Designing a minibinder for an MFT-like protein

The target is an MFT-like protein from flowering plants (Mesangiospermae): MAASVDPLVVGRVIGEVLDMFVPSVNMSVYYGPKHVTNGCDIKPSMAVNPPKITLTGHTDELYTLIMIDPDAPSPSEPSMREWIHWMVLDIPGGTNPTRGKEILPYMGPRPPVGIHRYILVLFQQKASLGMVEQPPTRANFNTRFFAGHFNLGLPVATIYFNSQKEPANRRR

The starting binder has 73 residues: QREEYEETFLGTLYLEQVEASRISDAELLRYIVRWLSLHYGPQDLDDYRLDIREGEDEDGNPVVNIYLLRRRQ

The site takes in the target's N-terminal stretch, including hydrophobic V5, V9 and V10 and charged R12, plus a patch around target P75, I115 and N162. The binder's second helix lies along the N-terminal stretch, while its first strand and first helix also reach the patch. Nothing here is measured in a lab: structures and outcomes alike are computed predictions.

Each mutant is compared with the baseline, the best design so far. Residues belong to the binder unless marked as the target's.

1. Q: What does Y14F+V18L do? A: It comes out far behind in the prediction. On the first strand, F14 still rests against target I115 and N162 but lacks the hydroxyl that hydrogen-bonds to target D41. In the first helix, L18 loses valine's backbone hydrogen bond to target R12. Either loss could be responsible.

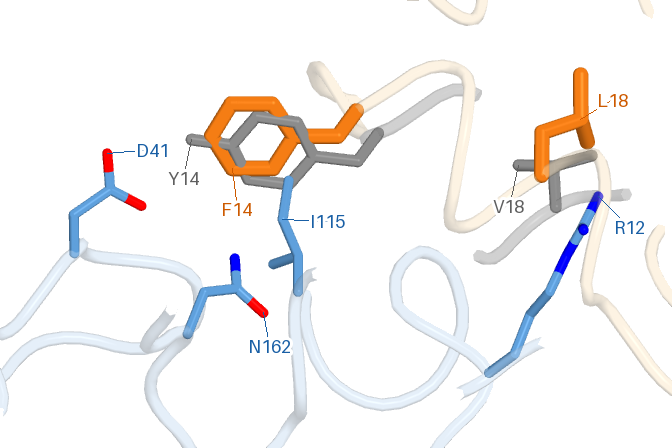
Y14F+V18L, with old side chains in gray, new ones in orange, and target R12, D41, I115 and N162 in blue. These views use one predicted model apiece and draw its polar contacts as dashes; a bond that most other predictions lack is treated as absent in the text.

2. Q: How does T8S+L13Q, on the first strand, fare? A: Predicted affinity is higher, and this becomes the baseline. S8 settles against target A3, which threonine only grazes. Where leucine lies against target V10 and G11, Q13 hydrogen-bonds to target R12 and the G11 backbone. An amide plausibly suits these polar groups, though either replacement could supply the gain.

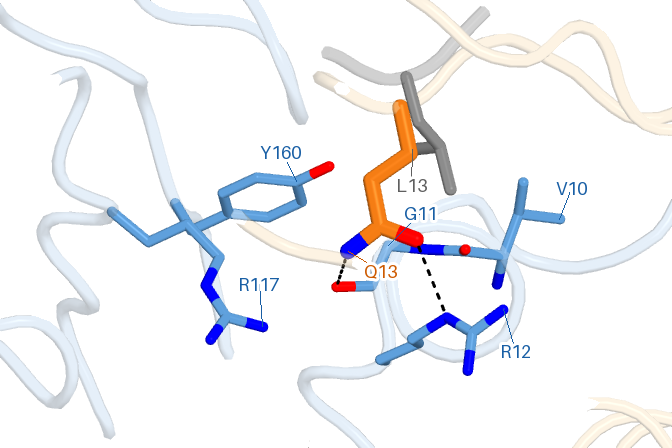
L13Q beside target V10, G11 and R12.

3. Q: What about R70K, on the third strand? A: The prediction is about level, so the baseline stays. Lysine keeps the charge but only brushes target M1, suggesting that arginine's closer contact there matters little.

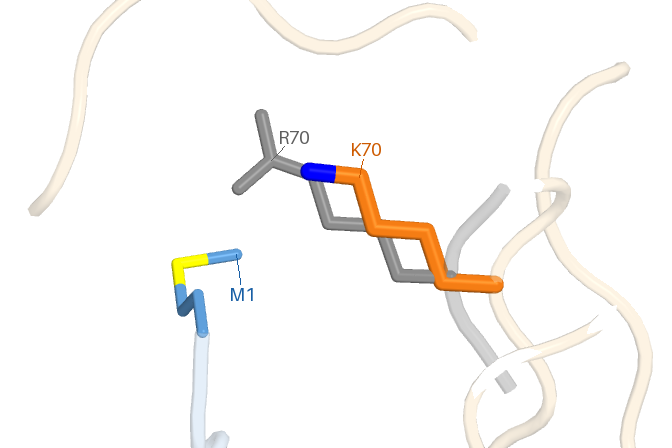
R70K beside target M1.

4. Q: What happens with Q13M+E16V? A: Predicted affinity is much lower. M13 still touches target G11 and R12, without glutamine's hydrogen bonds. In the first helix, V16 gives up glutamate's packing against target P75, G114 and I115 and its hydrogen bond to the I115 backbone. Both replacements remove polar contacts, so both are suspects.

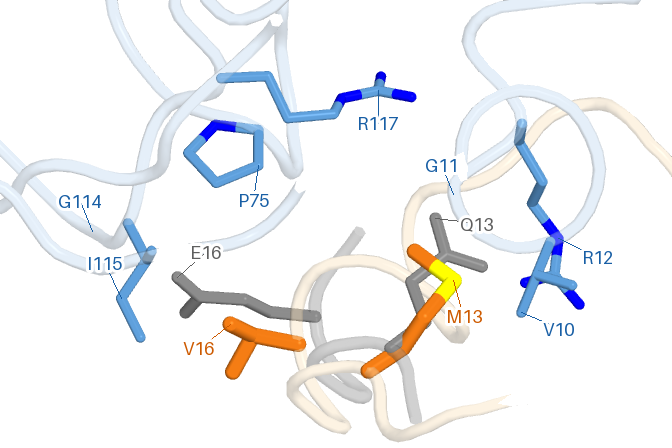
Q13M+E16V among target G11, R12, P75, G114 and I115.

5. Q: Where does Y14I+L28R land? A: Far behind in the prediction. I14 stays against target I115 but loses target D41 and N162. In the second helix, R28 drops leucine's contact with target V9 and brings a positive charge close to target R12. Repulsion may compound the lost contacts.

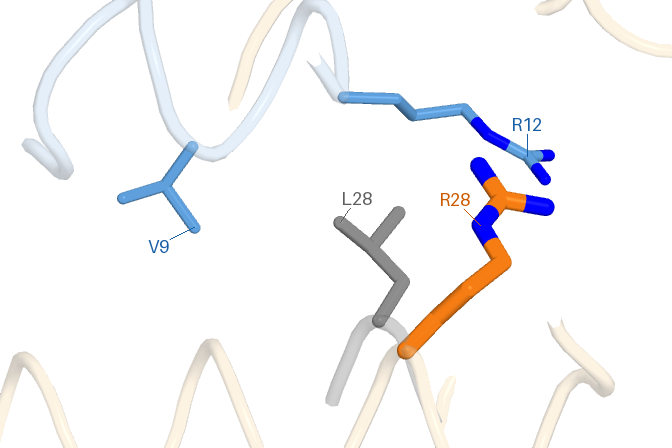
L28R beside target V9 and R12.

6. Q: What comes of E19R+W35N? A: This mutant comes out ahead in the prediction, and both replacements carry forward. Neither residue at position 19 has a steady target contact. In the second helix, tryptophan spreads over target V5, D6, V9 and M20, whereas N35 keeps target V9 and hydrogen-bonds to the D6 backbone. A small amide may fit better here, but the charge reversal at 19 could also contribute.

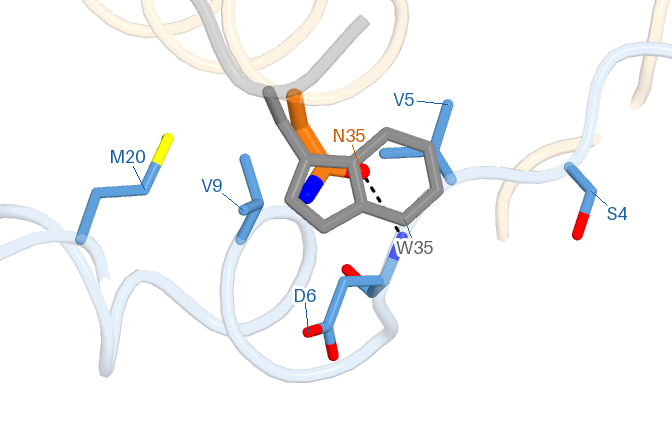
W35N with target V5, D6, V9 and M20.

7. Q: How does Y40H, in the second helix, compare? A: Predicted affinity is essentially unchanged, and Y40 stays. Tyrosine only skims target S4, while histidine hydrogen-bonds to it and leans on target M1. The added contacts bring no evident benefit.

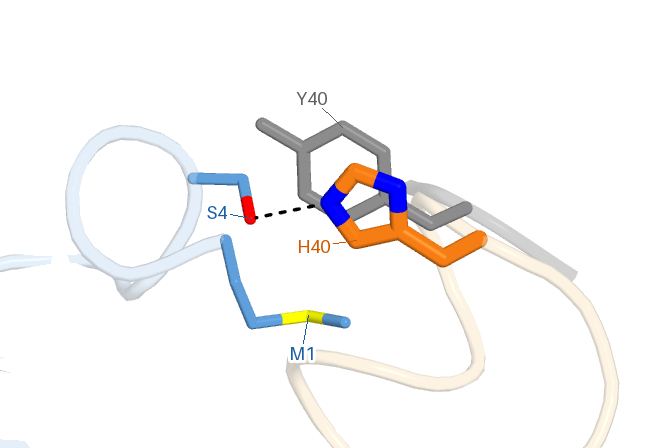
Y40H near target M1 and S4.

8. Q: What does E6F+A20P do? A: It falls far behind in the prediction. Position 6 has no stable target contact before or after. P20 loses alanine's contact with target S76, the binder shifts, and S21 loses its hydrogen bond to target E16. Proline may distort the first helix, though E6F cannot be cleared of blame.

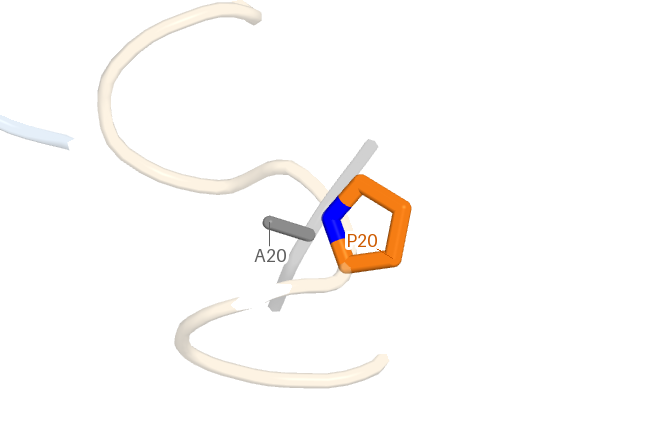
A20P, with the old binder superimposed on the new pose.

9. Q: And Y40L? A: It roughly ties in the prediction, leaving the baseline in place. Leucine makes no lasting target contact, and R70 slips off target M1. As with histidine, position 40 appears tolerant.

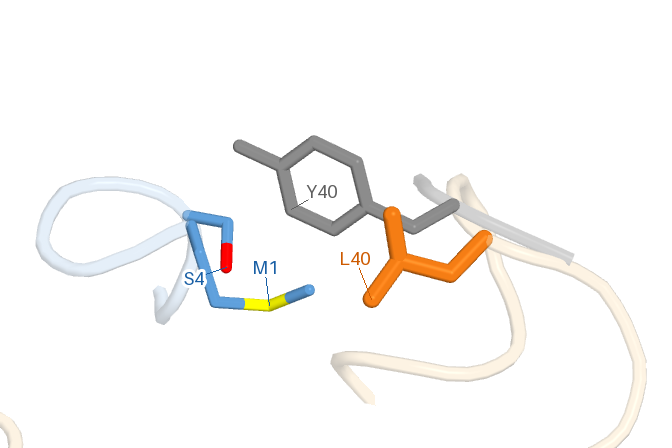
Y40L with target M1 and S4.

10. Q: How does Y14F+E16L fare? A: Predicted affinity drops sharply. The replacements remove the groups that hydrogen-bond to target D41 and the target I115 backbone. The binder can no longer be placed reliably, so its new contacts are unknown.

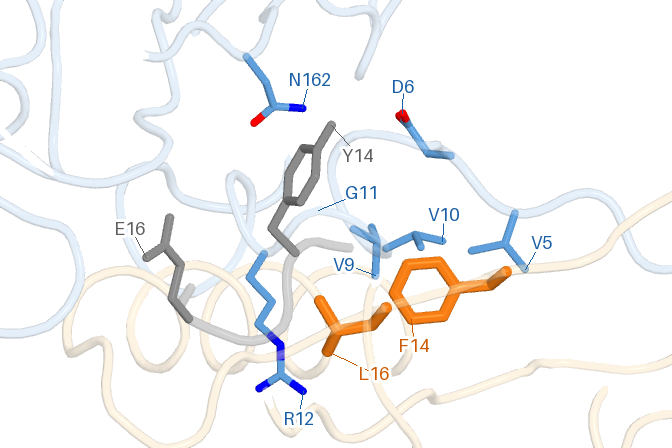
Y14F+E16L overlaid on the baseline's pose, with target V5, V10, R12 and N162.

11. Q: What happens with I23A+L28K? A: The mutant trails far behind in the prediction, and its position on the target is uncertain. In the baseline, loop residue I23 nestles against target R12, G15 and E16, and L28 against target V9 and R12. Alanine offers less surface, and lysine, like arginine earlier, might repel target R12.

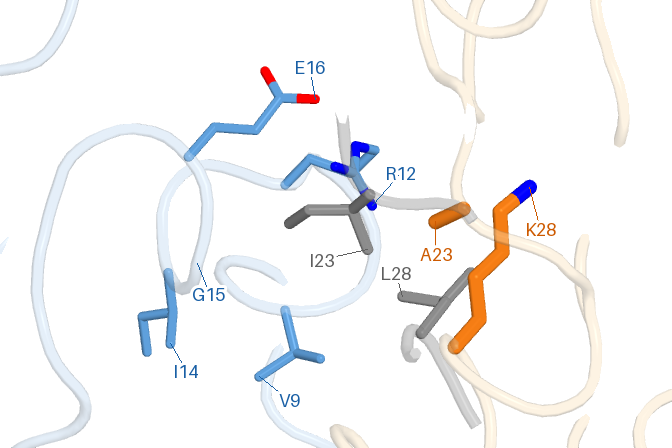
I23A+L28K with target V9, R12, G15 and E16.

12. Q: What about E16M? A: Predicted affinity is far lower, with no dependable placement of the binder. Methionine has similar reach to glutamate but cannot reproduce its hydrogen bonding. This lone replacement suggests that the bond to the target I115 backbone is an anchor, consistent with the valine and leucine mutants.

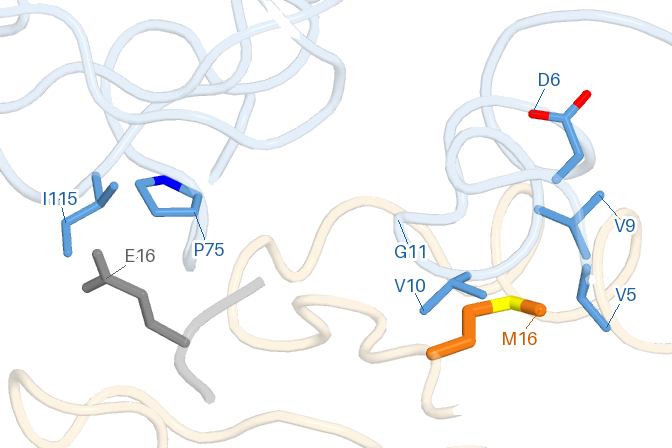
E16M overlaid on the baseline's pose, with target V5, V10, P75 and I115.

13. Q: Where does S24L+Y31F land? A: The prediction puts it far behind. Loop position 24 loses a glancing touch on target R12, and R70 leaves target M1. In the second helix, F31 keeps tyrosine's contacts with target I14, G15 and M20 and adds target V9. These modest changes do not explain so large a drop.

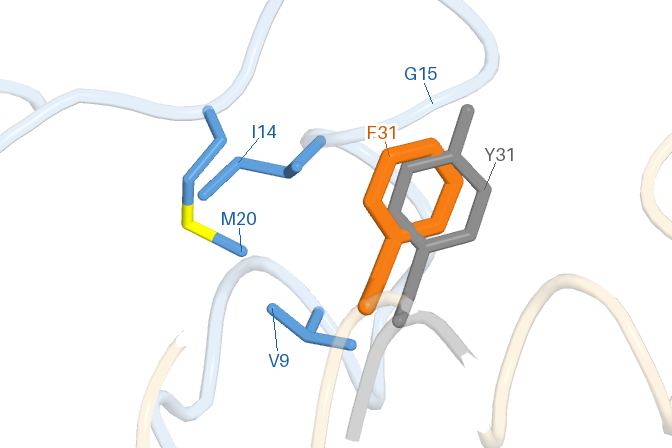
Y31F among target V9, I14, G15 and M20.

14. Q: What does E6I, on the first strand, do? A: It lowers predicted affinity greatly. Neither side chain steadily touches the target, yet binder E16 loses its contacts with target G114 and I115, including the backbone hydrogen bond. The effect seems indirect, and it cautions against blaming proline alone in mutant 8.

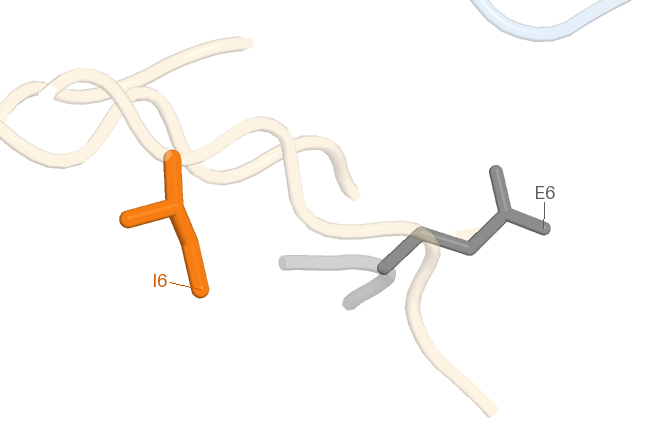
E6I, with the old binder superimposed on the new pose.

15. Q: How does L28Y compare? A: It comes out ahead in the prediction and becomes the baseline. Tyrosine stays against target R12, trades target V9 for V10, and hydrogen-bonds to the V10 backbone. Elsewhere, gains include a hydrogen bond from Y40 to the target S4 backbone, and losses include I23's backbone bond to target R12. An uncharged ring with a hydroxyl seems to suit this partly hydrophobic, partly polar spot.

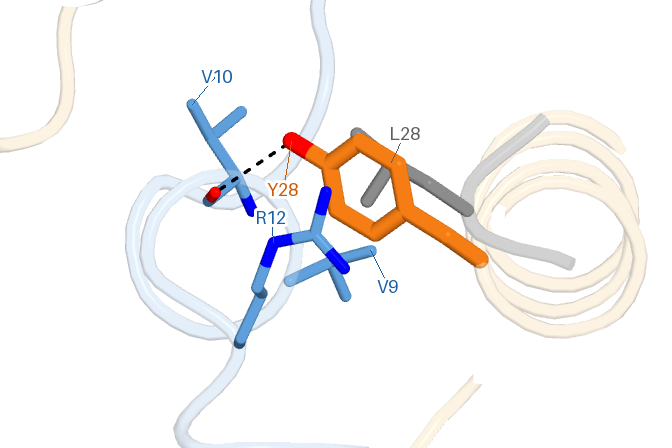
L28Y beside target V9, V10 and R12.

16. Q: What comes of Q17E+Y28F? A: Predicted affinity is much lower. In the first helix, E17 still touches target R117 but loses glutamine's hydrogen bonds to target N162 and the I115 backbone, and sits near negatively charged target D71. F28 keeps the ring's packing but loses the bond to target V10. The two effects cannot be separated.

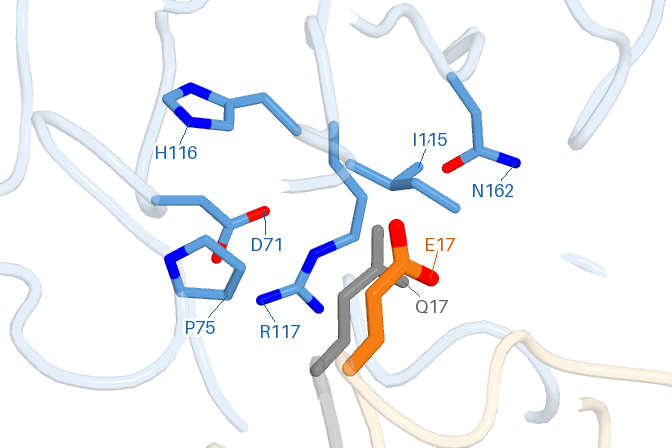
Q17E among target D71, I115, R117 and N162.

The best design carries T8S+L13Q+E19R+L28Y+W35N and comes out far ahead of the start in the prediction, with a confidently modelled interface: QREEYEESFLGTQYLEQVRASRISDAEYLRYIVRNLSLHYGPQDLDDYRLDIREGEDEDGNPVVNIYLLRRRQ

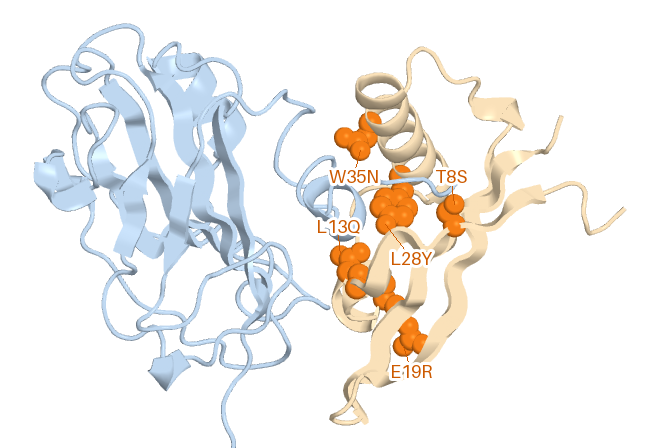
The final complex, with the target in pale blue, the binder in pale orange and the replaced side chains as orange spheres.

What does this target want from a binder? The predictions favor side chains that hydrogen-bond to its backbone: glutamine at 13 for target G11, glutamate at 16 and glutamine at 17 for target I115, tyrosine at 28 for target V10, and asparagine at 35 for target D6. Y14 adds a hydroxyl for target D41. Among these, only positions 16 and 28 are tested by single replacements, so the others are less certain.

Around them, L10, I32 and L36 cover target V5, and D25 forms a salt bridge with target R12, though none of these is varied. Positions 40 and 70 tolerate the replacements tried.

The predictions disfavor hydrophobic replacements for binder E16, and also for E6, which contacts target M1 in the final model. Paired replacements further suggest avoiding a positive charge at 28, a negative charge at 17, proline at 20, a smaller side chain at 23, and loss of the tyrosine hydroxyls at 14, 28 and 31.